# Design review: a nanobody against ribose-5-phosphate isomerase

The target was ribose-5-phosphate isomerase from Oceanirhabdus, or possibly one domain of it: MKLNYENVINTICHMKNIEREKLEEILKDRELKYLSLLILKKYNCLELEKIKGDFKINTKRTLKYNENKAEEKFLVNYNFREKYFHMDQEIIKKD

The starting binder was a 112-residue nanobody (VHH): EVQLVESGGGLVQAGGSLRLSCVASGITIGNHYLAWYRQPPGNERDWVATIVPSGTGYADSVKGRFTVSRDNAKNTLYLQMNSLEPEDTATYYCWDIFSRIWGQGTLVTVSS

Residues are numbered sequentially along each chain, not by an antibody scheme. The site was helical, with the target's nonpolar F74, L75, F85 and I92 among its charged or polar K42, E71, D88 and Q89.

In the starting binder, Y33 of CDR1 and T50, V52 and S54 of CDR2 covered the target's E71, F74 and L75. From CDR3, W95 and I97 met target F85, F98 met target K42, and R100 reached target D88, Q89 and I92. All structures and binding effects here are computed estimates that experiments would have to confirm.

## The CDR2 and CDR3 contacts

Variant S54A, in CDR2, showed essentially no change in predicted affinity. Alanine gave up serine's side-chain hydrogen bond to target E71, but kept the backbone hydrogen bond and the packing there, and also touched target N68. The new contact may have offset the lost one. The binder kept S54.

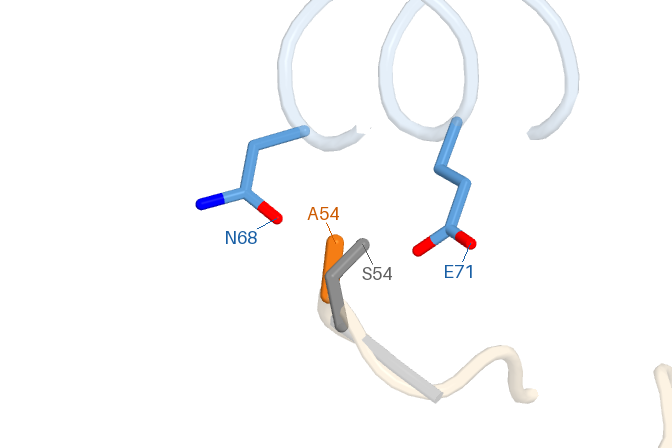
S54A beside target N68 and E71, with the old side chain in gray, the new one in orange and target residues in blue. The close-ups each come from a single predicted structure, whose polar contacts are dashed; the description keeps to bonds found in a majority of the models.

In terms of predicted binding, R100E in CDR3 was a step backward from the starting design. Arginine had formed a salt bridge with target D88, hydrogen-bonded to Q89 and rested against I92. The variant could not be placed reliably, so repulsion between glutamate and D88 is only a plausible explanation. The edit was dropped.

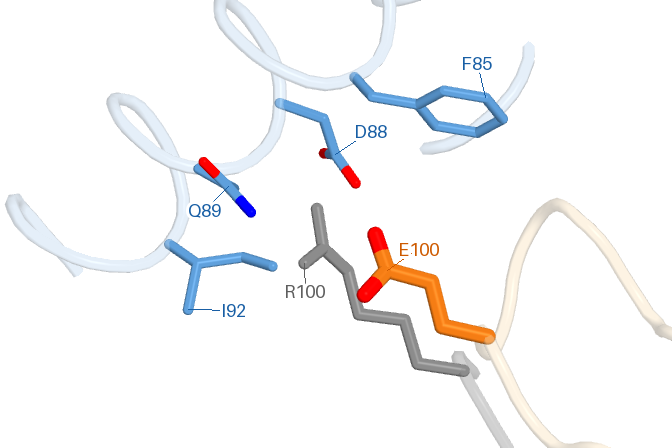
R100E with target F85, D88, Q89 and I92.

The next design changed CDR2 by V52I/T56Y, and computed binding declined. Binder V52 had nestled against target E71, F74 and L75, while T56 only grazed L75. The larger side chains may have crowded this surface, but the variant's placement was uncertain and neither edit was tested alone. The starting design remained the best so far.

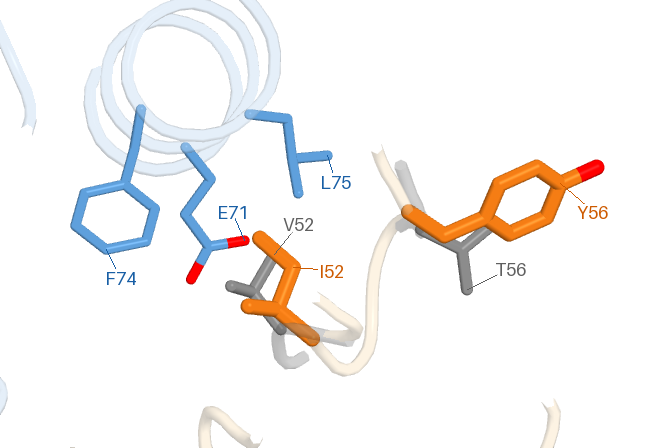
V52I/T56Y with target E71, F74 and L75.

Variant T56I/R100Y gave a large gain in predicted affinity. Binder position 56 stayed at the fringe of target L75. At binder position 100, tyrosine exchanged arginine's contacts for packing against target F85 and a hydrogen bond to D88. That points to tyrosine as the likelier contributor, although the pair does not separate the effects. Both edits were carried forward.

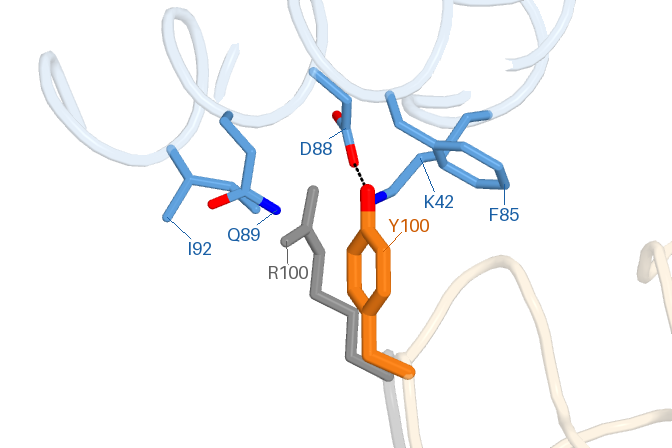
R100Y with target K42, F85, D88, Q89 and I92.

## Around target L75 and F85

For modelled binding, G57A in CDR2 was an improvement over the best design so far. Glycine had scarcely reached target L75, whereas alanine's methyl group settled against it, probably burying more nonpolar surface. G57A joined T56I/R100Y, and in this design binder Y100 also hydrogen-bonded to target Q89.

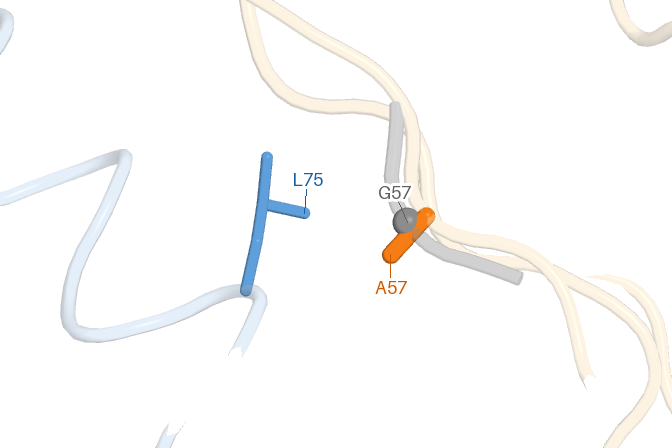
G57A beside target L75.

The binder then received Y100F, and predicted binding fell steeply. Phenylalanine still lay against target F85 but lacked the hydroxyl for hydrogen bonds to D88 and Q89. Binder W95 also lost its contact with F85. An aromatic ring alone was apparently insufficient here, and Y100 stayed.

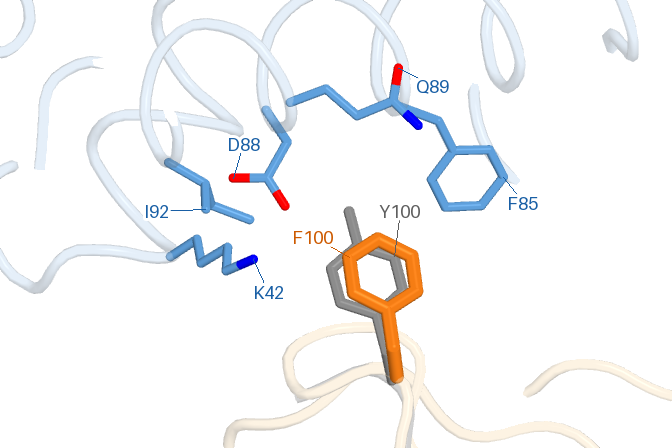
Y100F with target K42, F85, D88, Q89 and I92.

Variant S54T/F98Q showed a large loss in computed affinity. Binder T54 retained the hydrogen bonds to target E71 but no longer touched N68. In CDR3, Q98 kept both the backbone hydrogen bond and the packing with target K42. These modest contact changes do not readily explain so large a loss, and neither edit was kept.

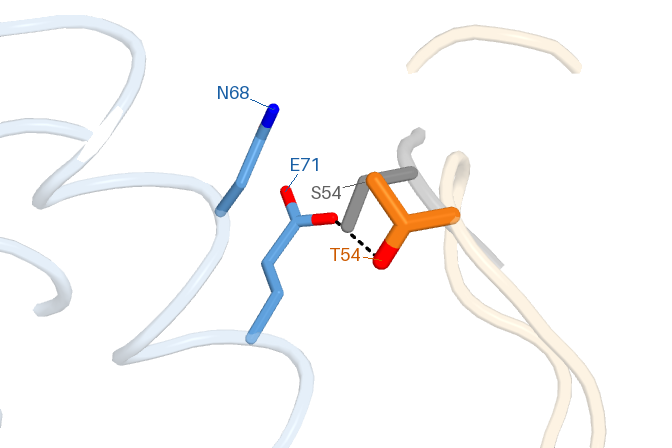
S54T with target N68 and E71.

In predicted binding, A57F was a long step backward from the best design so far. Alanine had fitted against target L75, while the phenylalanine variant had no dependable binding position. Taken with the glycine result, this suggests room for a methyl group but not a ring. A57 stayed.

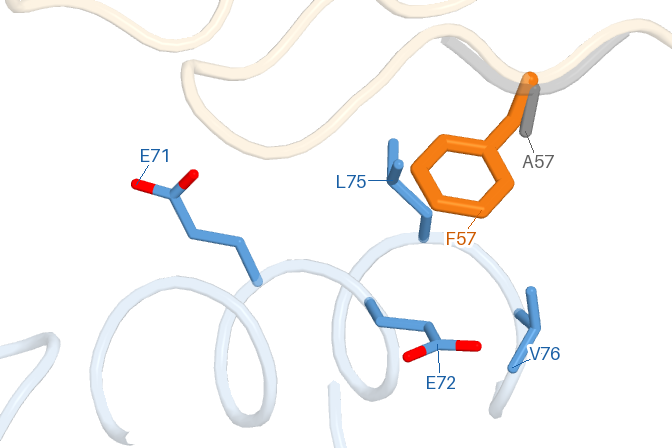
A57F laid onto the earlier design's pose, with target E71, E72, L75 and V76.

## The CDR2 face and CDR3 position 100

With V52H introduced into the binder, expected binding declined sharply. Valine sat against target E71 and L75 in the best design so far, and no trustworthy arrangement emerged for histidine. Its larger, more polar ring may have suited this spot poorly. The edit was discarded.

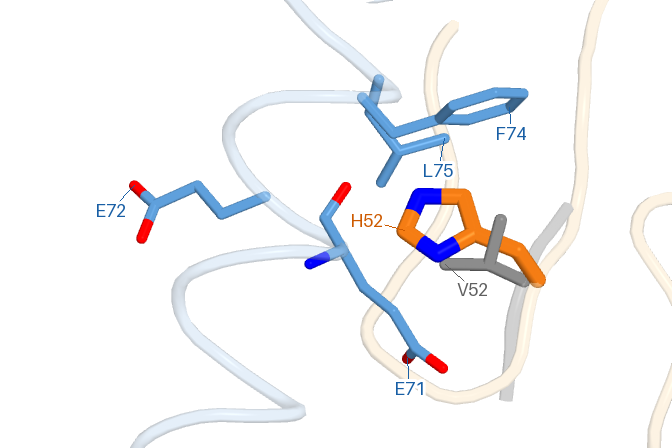
V52H laid onto the earlier design's pose, with target E71, E72, F74 and L75.

Variant V52T brought a large loss in predicted affinity. Threonine kept valine's contact with target L75 but lost the one with E71, and binder S54 came away from target N68. Because threonine is close to valine in shape, replacing a methyl with a hydroxyl was the likely cost. V52 stayed.

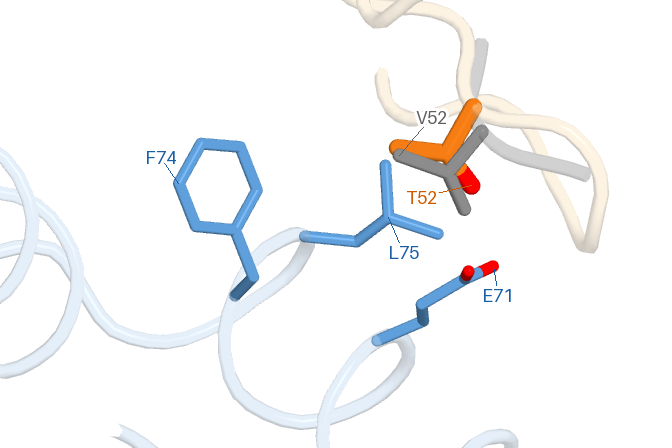
V52T with target E71, F74 and L75.

As modelled, S54T/Y100W bound far less well than the best design so far. Binder W100 lay against target F85 and Q89 without tyrosine's hydrogen bonds to D88 and Q89. Binder T54 stayed bonded to target E71 but lost N68, and binder T50 lost its contact with target L75. The missing hydrogen bonds echoed Y100F, though either edit could have contributed. Both were dropped.

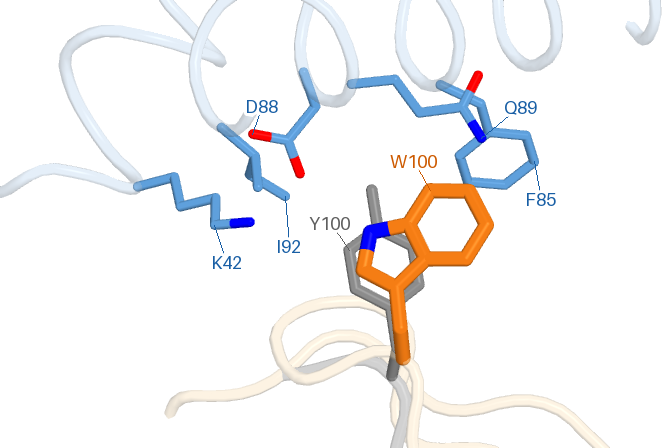
Y100W with target K42, F85, D88, Q89 and I92.

The next design carried G55S/Y100V, and the outcome was a steep decline in predicted binding. Binder G55, in CDR2, had only brushed target L75. Valine at binder position 100 offers neither the ring nor the hydroxyl that had engaged target F85, D88 and Q89. That may account for the decline, but the variant could not be positioned with confidence and G55S may share the blame. Neither edit was kept.

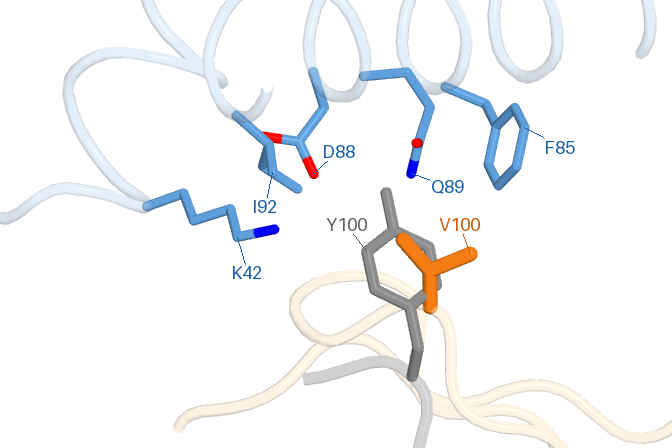
Y100V with target K42, F85, D88, Q89 and I92.

Variant V52L showed a loss in computed affinity. Leucine kept the contacts with target E71 and L75 and added F74, while binder S54 lost touch with target N68. The longer side chain may have shifted the loop, costing more than the added contact returned. Valine was retained.

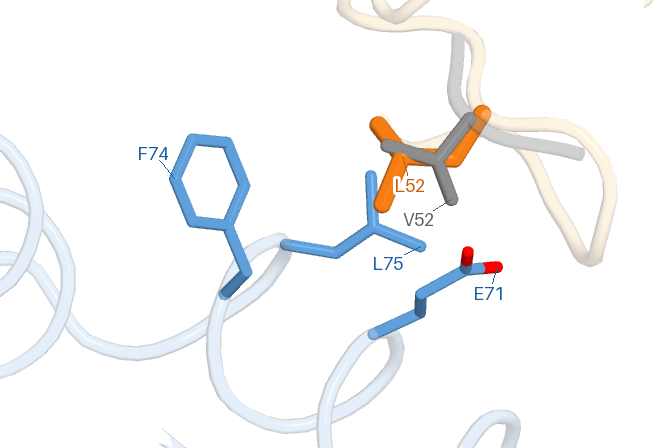
V52L with target E71, F74 and L75.

## Around target E71, K42 and D88

In terms of predicted binding, S54G/F98N fell far behind the best design so far. The backbone hydrogen bonds to target E71 and K42 survived. However, binder G54 lost the side-chain bond to E71 and the contact with target N68, and binder N98 no longer packed against K42. Backbone bonds alone seemed insufficient, although the loss cannot be assigned to one edit. Both were dropped.

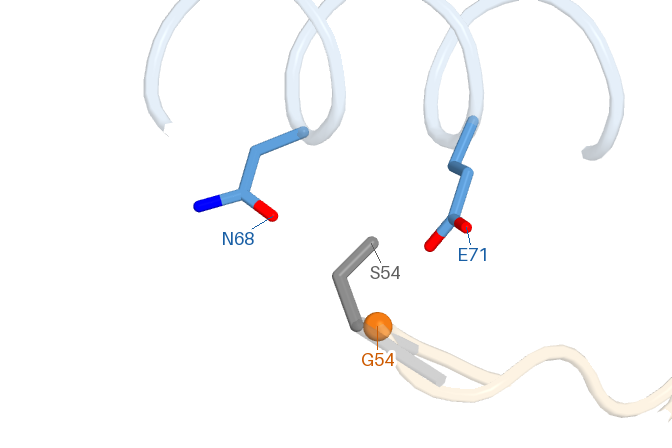
S54G with target N68 and E71.

CDR1 was changed by Y33F, and predicted binding improved. Tyrosine had hydrogen-bonded to target E71 and rested against E71 and F74. Phenylalanine gave up the bond, kept the packing and also reached target L38 and K41. Without the hydroxyl, the ring may have seated better against the leucine and the lysine's hydrocarbon stem. Y33F was carried forward with T56I/G57A/R100Y.

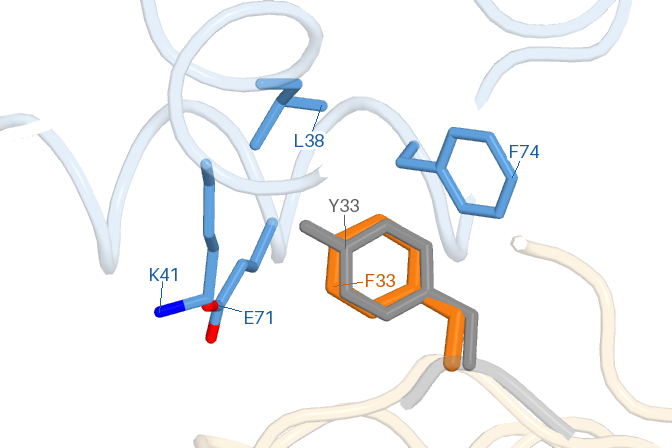
Y33F with target L38, K41, E71 and F74.

Variant Y100T produced a large loss in modelled affinity. Tyrosine had lain against target F85 and D88 and hydrogen-bonded to D88 and Q89, whereas threonine made no lasting contact with the target. Its hydroxyl presumably sat on too short a side chain to reach. Y100 stayed.

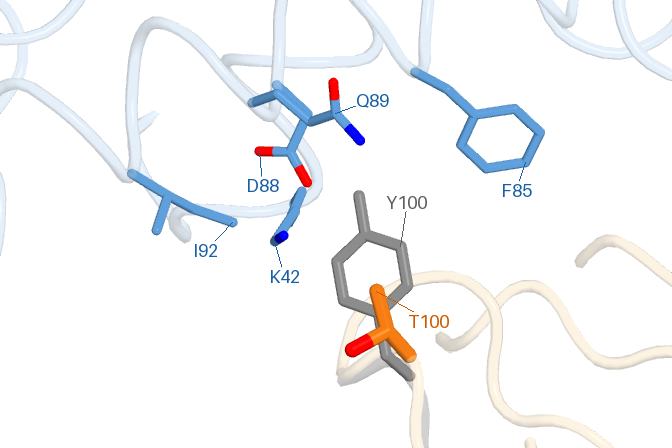
Y100T with target K42, F85, D88, Q89 and I92.

V52T, now tested alongside F33, was a large step backward in predicted binding from the best design so far. This time threonine kept the contacts with target E71 and L75 and added a hydrogen bond to E71, while binder S54 gained packing against E71. These contacts do not explain the loss, though a cost for burying a polar group would fit both V52T designs. The edit was not kept.

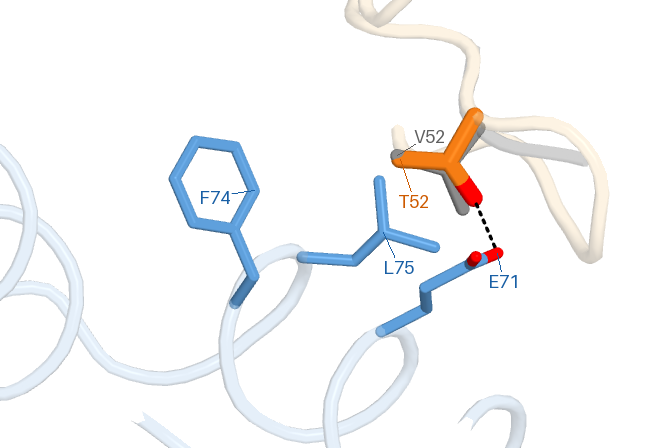
V52T beside target E71, F74 and L75.

## The whole interface

The best design overall carried Y33F/T56I/G57A/R100Y. It was predicted to bind far better than the starting design, and its interface was modelled with confidence.

Its sequence was: EVQLVESGGGLVQAGGSLRLSCVASGITIGNHFLAWYRQPPGNERDWVATIVPSGIAYADSVKGRFTVSRDNAKNTLYLQMNSLEPEDTATYYCWDIFSYIWGQGTLVTVSS

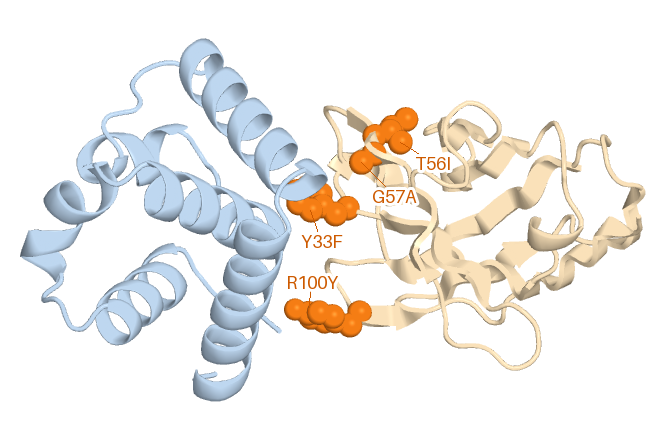
The final complex, with the target in pale blue, the binder in pale orange and side chains that differ from the start as orange spheres.

The predictions favored tyrosine at binder position 100, with its ring against target F85 and its hydroxyl reaching D88 and Q89. Every design that replaced this tyrosine fared far worse. At binder position 33 they favored phenylalanine over tyrosine, seated among target L38, K41, E71 and F74. Around target L75 they favored small nonpolar side chains, with valine at binder position 52 and alanine at 57. Binder I56 lay at the margin, and its own value was not established.

Binder T50, P53, W95 and I97 supplied further packing and were never varied. Binder S54 and F98 held target E71 and K42, respectively, and are reasonable to preserve, although S54A was neutral in the starting design and their other substitutions came only in pairs. The predictions argued against extra bulk at binder positions 52 and 57, polar groups at 52, and acidic or short side chains at 100. An added hydrogen bond or contact did not by itself mean better predicted binding.